# Mutations in a minibinder against ribosomal protein uL18

The target was the large ribosomal subunit protein uL18 from the Patescibacteria group.

Target sequence: MSKVNHTLTKAEKRQRRVRMKVRGTTERPRLHVFRSNIGTYLQVIDDAQGKTLAAASTAGIKVKKGETKTQRAEAAAAELGKKLKSINITKLVFDRGGYKYHGRVKAVAEVIRGQGFEF

Starting minibinder, 70 residues: HLSKEEKEEIFFEFIYRKWLERKDDIFSSPEYKRLAREDEEKEYELLNEKNDEIIQEFKEEFGFILKDDQ

Computed backbone of the complex, before any changes:
Amino acid sequence: MSKVNHTLTKAEKRQRRVRMKVRGTTERPRLHVFRSNIGTYLQVIDDAQGKTLAAASTAGIKVKKGETKTQRAEAAAAELGKKLKSINITKLVFDRGGYKYHGRVKAVAEVIRGQGFEF
Amino acid sequence: HLSKEEKEEIFFEFIYRKWLERKDDIFSSPEYKRLAREDEEKEYELLNEKNDEIIQEFKEEFGFILKDDQ
Repeated sequence: MSKVNHTLTKAEKRQRRVRMKVRGTTERPRLHVFRSNIGTYLQVIDDAQGKTLAAASTAGIKVKKGETKTQRAEAAAAELGKKLKSINITKLVFDRGGYKYHGRVKAVAEVIRGQGFEF
Repeated sequence: HLSKEEKEEIFFEFIYRKWLERKDDIFSSPEYKRLAREDEEKEYELLNEKNDEIIQEFKEEFGFILKDDQ
């Protein structure tokens, strides 16, 4: 195994993981909104395991004429909520992904909150 | 030949890993910090651009993406 400059030690890798701004756990996983010009992608992630527990996106939803990106994201959030209930998740940590709490991000959060999830 | 479920799993794992790897560098950059204070529209354009780059990298590596109307 070759030595590489700026290669992180095991302790430094652990420290980087601890410095995550928003962090989910097995009991309260992280709902992350990944928005782009191509689509909106929602994940619920157990950061302790590094594993996605549930996911949904606008890609699996039929486009309707006149539908906004926000309305499509709401539909994806509703689908995600169904998946979360099927695996008995009730508590989340909401990760805005750098966007402020309005528009598409707020719409997703409000749909999920309206389905009974706590965050 | 991948199933729809397998494609979704690979795609979501990729964007999760790439976002996690990059978010701290993005949020700590002087450009992002300035835009977050001064110009919300350009801040969001920068974030969208960074996320589009991740999806484009996935497409280049795997040959497909998850997009509307599949």

The site centred on a β-sheet of the target that presented H32, F34, Y41, Q43 and I45, flanked by loops carrying N37 and I38, and G97 to H102. The binder's first helix lay across the sheet with F11, F12, I15, Y16 and W19. Its third helix met target K100 with E40 and E43, the loops with Y44, L47, N48 and D52, and target F34 with N51, I54 and I55. In the binder's tail, L66 and D68 reached target Y41, T58 and R72.

Every structure and outcome here was computed, and none has been tested experimentally. Each trial was built on and compared with the best design so far, called the reference.

## Trial 1: H1Q/W19Y

H1Q/W19Y was predicted to bind more tightly than the start and became the reference. Binder Y19 kept the tryptophan's contacts with target H32, F34 and G97 and added a hydrogen bond to the G97 backbone. Binder K23 also bonded to the backbone of target R19. Position 1 made no lasting contact, so W19Y was the likelier cause, though it was not tested alone.

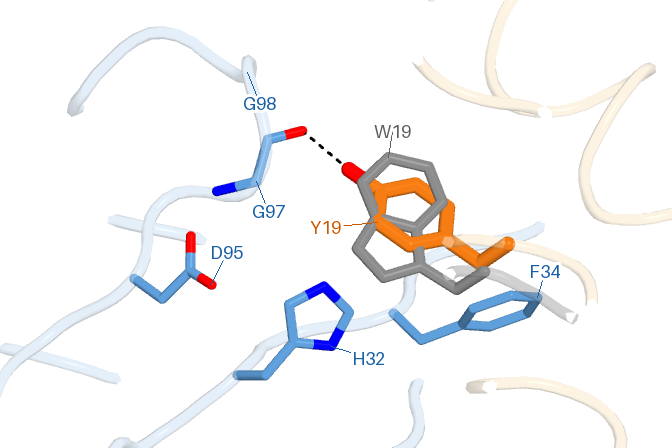
W19Y beside target H32, F34 and G97, with the old side chain gray, the new one orange and target residues blue. The close-ups each come from a single predicted structure, whose polar contacts are dashed; a bond that most other predictions lack is treated as absent in the text.

## Trial 2: R37K

R37K left computed binding about the same and was not kept. Neither side chain at this position in the binder's second helix engaged the target, and the positive charge was preserved.

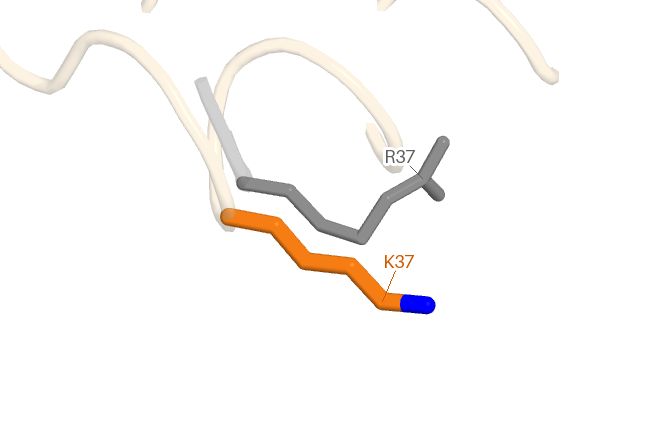
R37K, with no target residue near enough to draw.

## Trial 3: R17S/I54F

With R17S/I54F, computed binding went down sharply. Binder S17 only grazed target L8, while F54 rested on target F34 as isoleucine had. However, binder Y19 lost its own contact with F34, and K23 lost its hydrogen bond. The larger ring may have disturbed the packing around F34, although R17S could also have contributed.

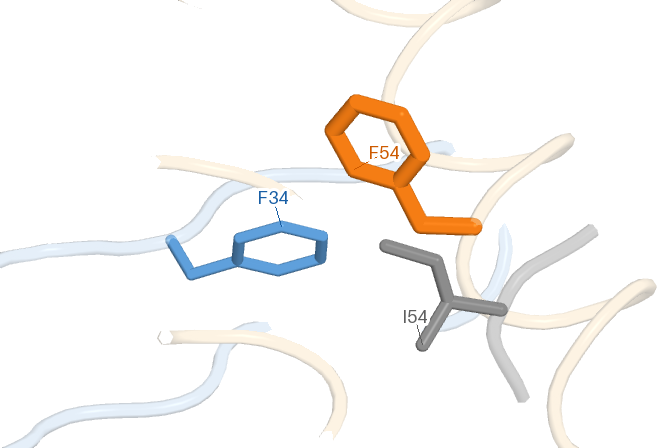
I54F beside target F34.

## Trial 4: K59E

K59E made little difference to predicted binding, and the reference stood. The charge reversal fell at a third-helix position without steady target contact. Binder K23 lost its hydrogen bond to target R19, apparently at little cost.

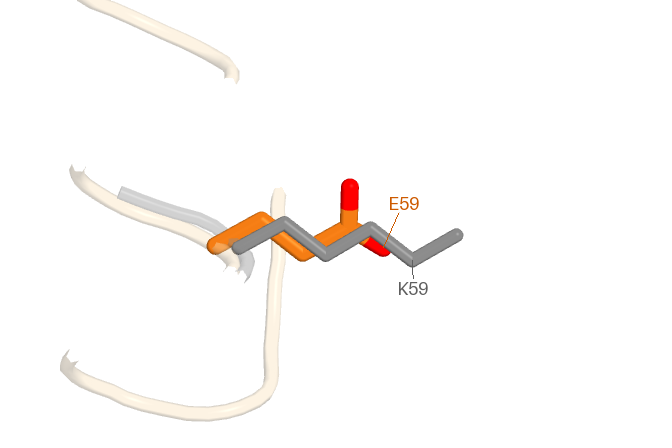
K59E, with no target residue within drawing range.

## Trial 5: Y16E

Computed binding went up with Y16E, which was carried forward. The binder's tyrosine had hydrogen-bonded to target R30. Glutamate made a salt bridge there while still lying against target H32 and I45. Pairing opposite charges probably outweighed the nearby negative charge of target D47. Contacts also shifted elsewhere, with binder Y44 trading target Y99 for R35.

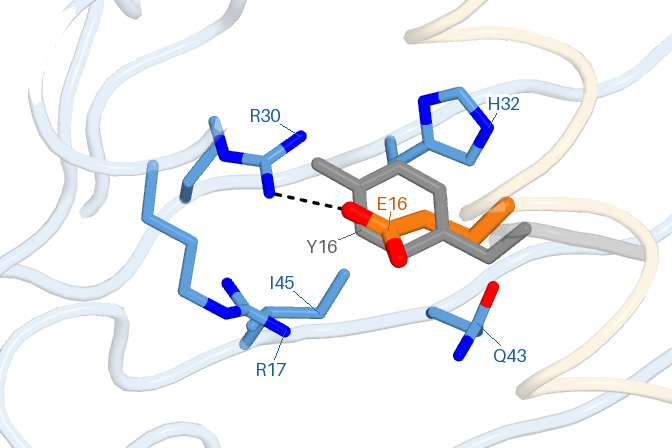
Y16E among target R30, H32, Q43 and I45.

## Trial 6: E21Y/A36E

E21Y/A36E was predicted to bind about as tightly as the reference and was set aside. Binder Y21 merely brushed target R17. Position 36 bonded to target K100 through its own backbone, which either residue could do. Binder E40 lost its salt bridge to K100 but regained a hydrogen bond to target H102, one of several exchanges that may have balanced out.

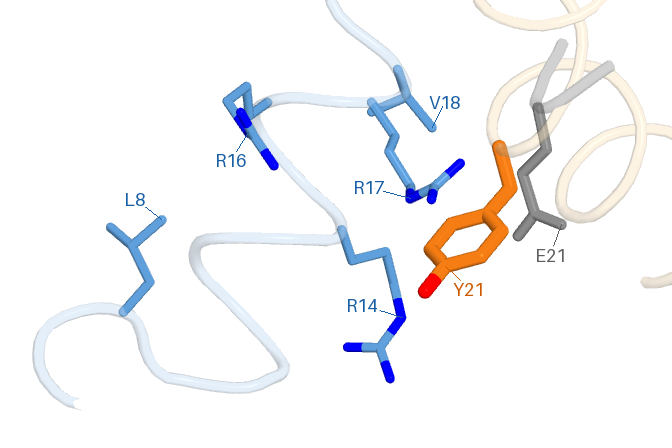
E21Y near target R14, R16, R17 and V18.

## Trial 7: F11Q

F11Q was predicted to bind far more weakly. Binder F11 had rested against target Y41, and a flexible, polar glutamine is presumably a poor substitute in such a contact between aromatic rings. The variant could not be placed reliably on the target, so its contacts could not be interpreted.

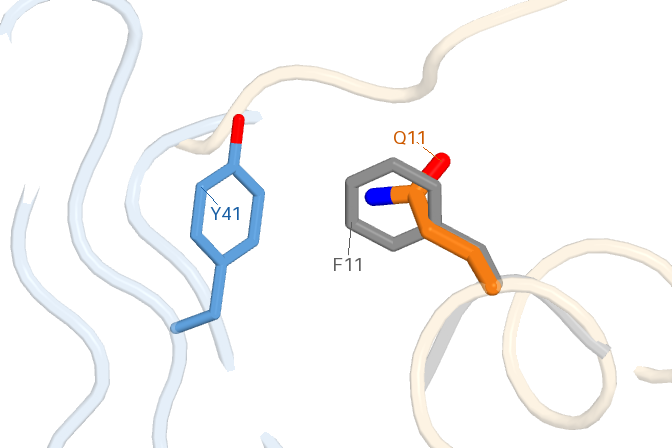
F11Q beside target Y41, with the variant laid onto the earlier design's pose.

## Trial 8: Q56L/K59E

Q56L/K59E raised computed binding, and both mutations entered the reference. Binder Q56 had made no steady contact, whereas leucine settled against target I38, pairing two hydrophobic side chains. E59 stayed out of contact and had been neutral alone in trial 4, which pointed to Q56L. Among other shifts, binder D24 gained a salt bridge to target K21.

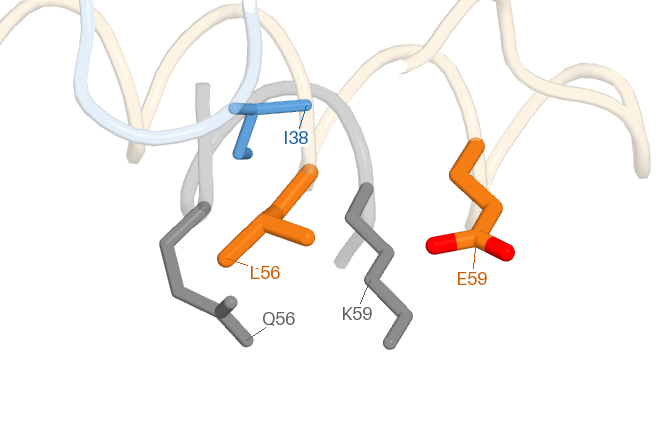
Q56L and K59E, shown with target I38.

## Trial 9: F12T/N48Y

Computed binding fell steeply with F12T/N48Y. Binder T12 kept a backbone hydrogen bond to target Q43 but lost the ring's packing against Y41, Q43, A55 and A56. Binder N48 had hydrogen-bonded to target N37 and Y99, whereas tyrosine only leaned on R35, and the binder shifted position. Either the lost packing or the lost bonds could have been responsible.

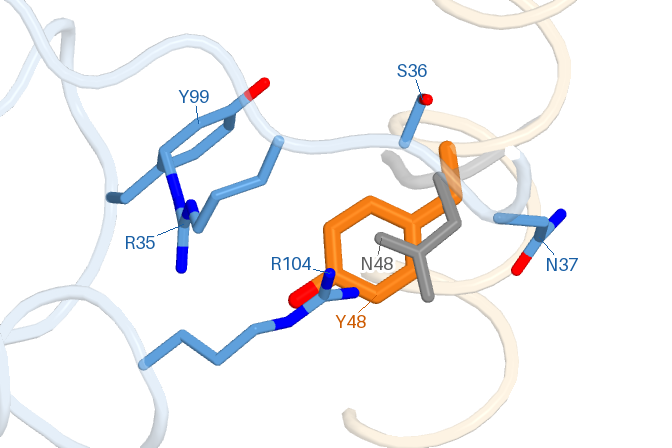
N48Y among target R35, S36, N37 and Y99.

## Trial 10: Y44M/N48T

Y44M/N48T left predicted binding essentially level and was not adopted. Binder M44 still touched target Y99 but lacked the tyrosine's hydrogen bonds to K100 and H102. Binder T48, small and polar like asparagine, stayed against target S36 and N37 and bonded to Y99. New links from binder D52 to target S36 and binder D68 to target R72 may have offset the losses.

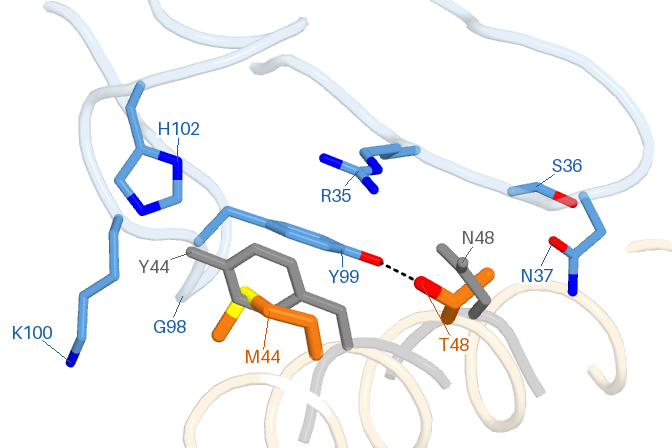
Y44M and N48T with target S36, N37, Y99, K100 and H102.

## Trial 11: D24Q/D68Y

The D24Q/D68Y variant was predicted to bind more weakly. Neutral Q24 gave up the salt bridge to target K21. In the binder's tail, D68 had hydrogen-bonded to target I38 and T58, while tyrosine lay instead against A59, I61 and K62. The new packing apparently did not repay the lost polar contacts, but this trial could not separate the two mutations.

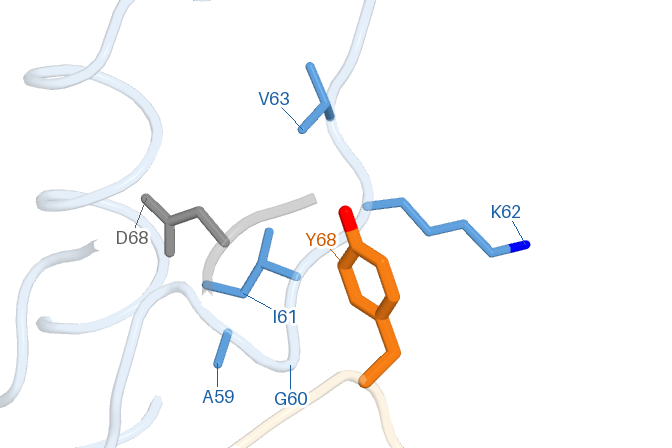
D68Y near target A59, I61 and K62, with the old binder laid onto the new pose.

## Trial 12: F12A/D68H

F12A/D68H brought a large drop in computed binding. Binder A12 only skimmed target Q43, T52 and A55, its methyl group probably too small to cover the phenylalanine's patch. Binder H68 touched target I38 without the aspartate's hydrogen bonds, and L66 lost its bond to target Y41. Both helix and tail had lost contacts, so neither mutation could take sole blame.

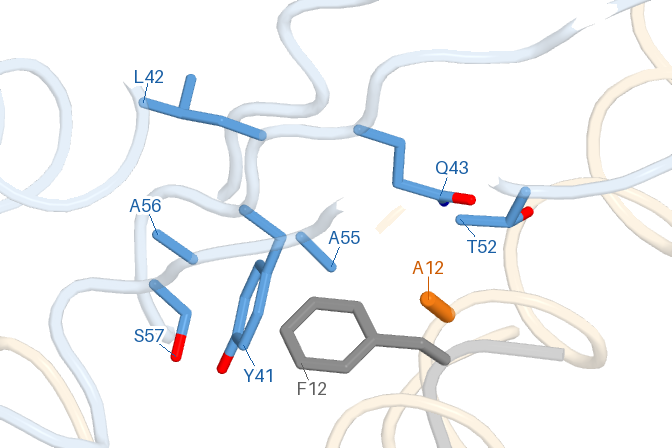
F12A facing target Y41, Q43, A55 and A56.

## Trial 13: E16M/N51W

Computed binding went down with E16M/N51W. Binder M16 lay against target H32, Q43 and I45 but could not form the salt bridge to R30. Binder W51 touched target F34 and Y99 but lost the asparagine's hydrogen bond to the R35 backbone. Both mutations traded a polar interaction for hydrophobic contact, and at least one trade seemed unfavorable.

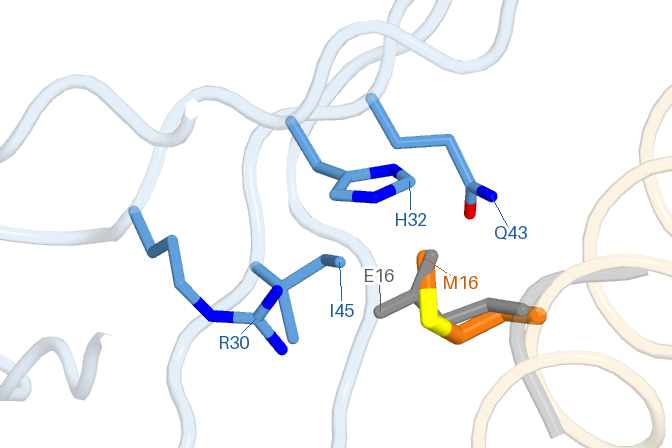
E16M with target R30, H32, Q43 and I45.

## Trial 14: L56S

L56S was predicted to bind more weakly. The short, polar serine lost the contact with target I38, and the salt bridges from binder D24 and E40 also disappeared. This single mutation supported the inference from trial 8 that leucine helped by covering I38.

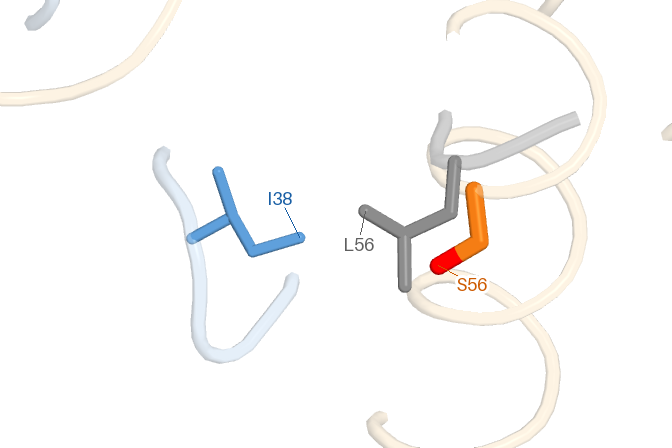
L56S beside target I38.

## Trial 15: E16G/N48F

With E16G/N48F, the binder was predicted to bind much more weakly. Lacking a side chain, G16 lost the contacts with target R30, H32 and I45, and it may also have loosened the first helix. Binder F48 touched target R35, S36, N37 and Y99 but made none of the asparagine's hydrogen bonds. As in trial 9, a second mutation obscured the ring's own effect.

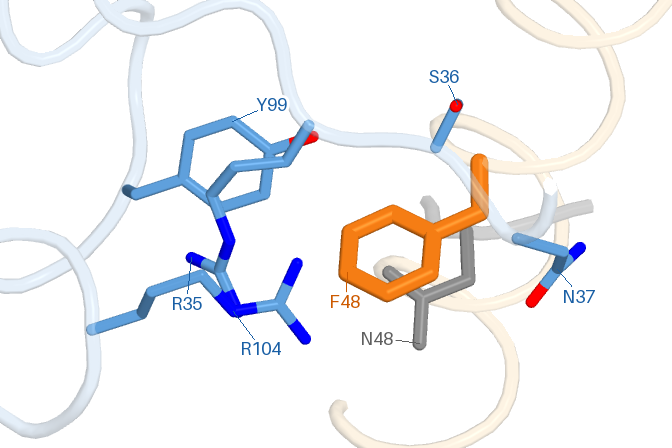
N48F among target R35, S36, N37 and Y99.

## Trial 16: D52S

D52S alone sent computed binding far down. Binder D52 had hydrogen-bonded to both the backbone and side chain of target N37. The variant adopted a different pose, with S52 beside target H32 and F34. This suggested that the aspartate helped position the third helix, using bonds the shorter serine could not supply.

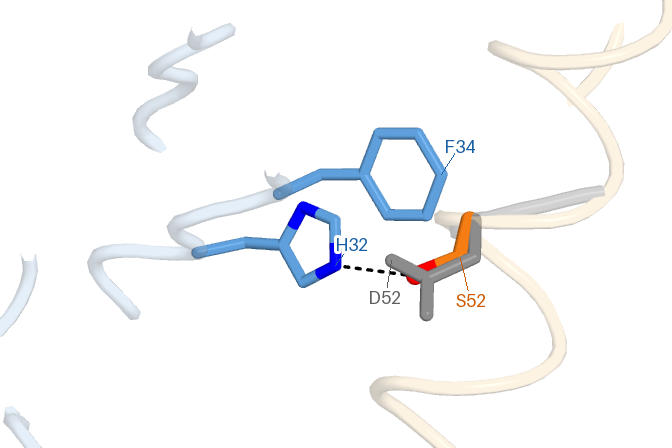
D52S near target H32 and F34, with the old binder laid onto the new pose.

## Trial 17: Y19P

Y19P greatly weakened predicted binding. Binder Y19 had spanned target H32, F34 and G97, whereas proline hardly reached F34. Proline also lacks the backbone NH needed for helical hydrogen bonding, and a distorted first helix might explain why binder F12 and E16 lost contacts too.

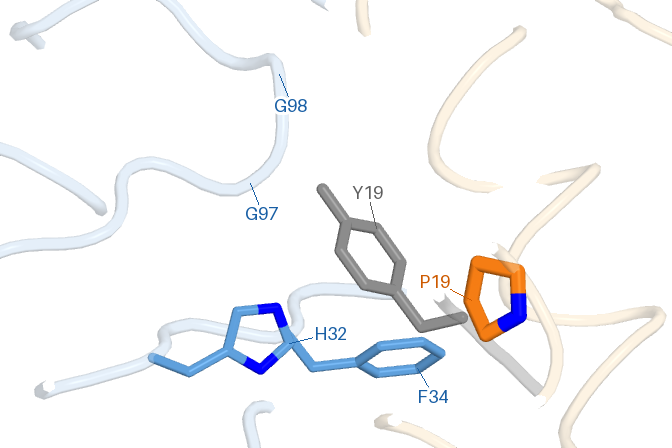
Y19P with target H32, F34, G97 and G98.

## Trial 18: E43D/K67F

Computed binding was much lower for E43D/K67F. Binder D43 kept its charge but lost the salt bridge to target K100, plausibly because it was one carbon shorter. Binder F67 settled on target Y41 and A59, which lysine had only brushed, while neighboring L66 lost its backbone bond to Y41. Either change could have driven the decline.

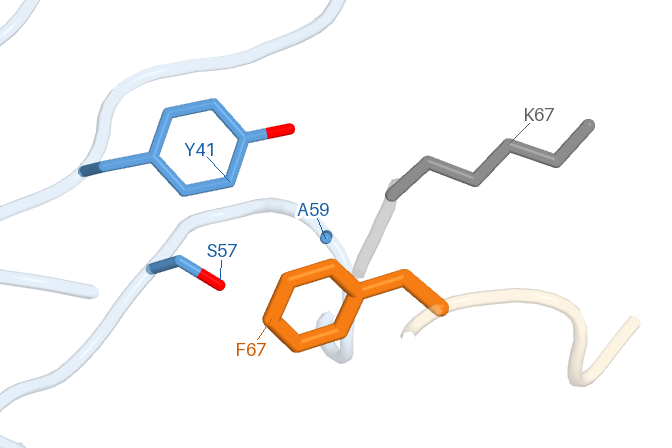
K67F near target Y41, S57 and A59, with the old binder laid onto the new pose.

## Trial 19: F12M/D24Q

F12M/D24Q left computed binding roughly unchanged, so the reference stayed. Binder M12 preserved the contacts with target Y41, Q43 and A55, suggesting that a long hydrophobic side chain could stand in for the ring. Binder Q24 exchanged the salt bridge to target K21 for contact with target R17. Its tolerance here made D68Y the likelier source of the loss in trial 11.

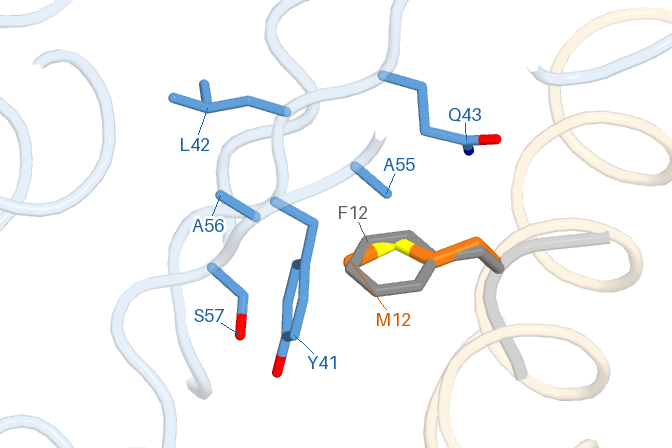
F12M facing target Y41, Q43, A55 and A56.

## The resulting design

The best of the series was the design from trial 8, carrying H1Q/Y16E/W19Y/Q56L/K59E. It was predicted to bind far more tightly than the start, and its interface was modelled with confidence.

Final sequence: QLSKEEKEEIFFEFIERKYLERKDDIFSSPEYKRLAREDEEKEYELLNEKNDEIILEFEEEFGFILKDDQ

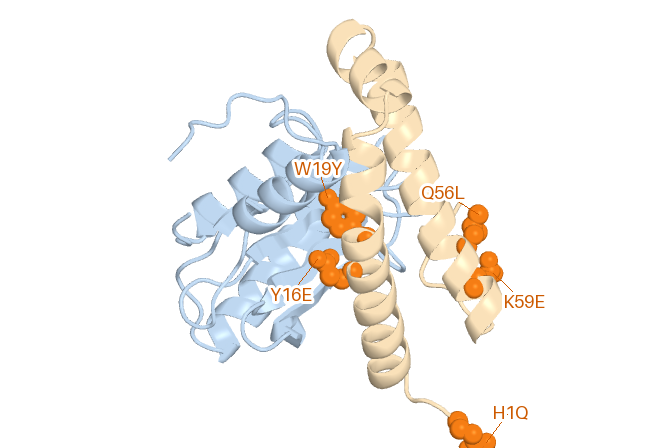
The final complex, with the target pale blue, the binder pale orange and side chains that differ from the start as orange spheres.

## What this target wants from a binder

On the target's sheet, the predictions favored large, mostly hydrophobic side chains from the binder's first helix: phenylalanine at 11 against target Y41, phenylalanine or methionine at 12 across Y41, Q43 and A55, and tyrosine at 19 against H32, F34 and G97. Binder I15, I54 and I55 completed the cover of target F34, and leucine at 56 extended the packing onto target I38.

Around that core, the predictions favored well-matched polar groups, most clearly glutamate at binder position 16 for target R30 and aspartate at 52 for target N37. With less certainty, because the mutations came in pairs, they favored asparagine or threonine at binder position 48, asparagine at 51, glutamate at 43 for target K100, and a tail that kept its hydrogen bonds. Binder positions 1, 21, 37 and 59 tolerated the changes tried.

The clearest things to avoid in the binder were glutamine at 11, proline at 19 and serine at 52 or 56. Small residues at 12, methionine or glycine at 16, and new aromatic rings at 48, 51, 54, 67 or 68 appeared only in double mutants, but all of those were predicted to bind more weakly, even when the new ring found something to touch.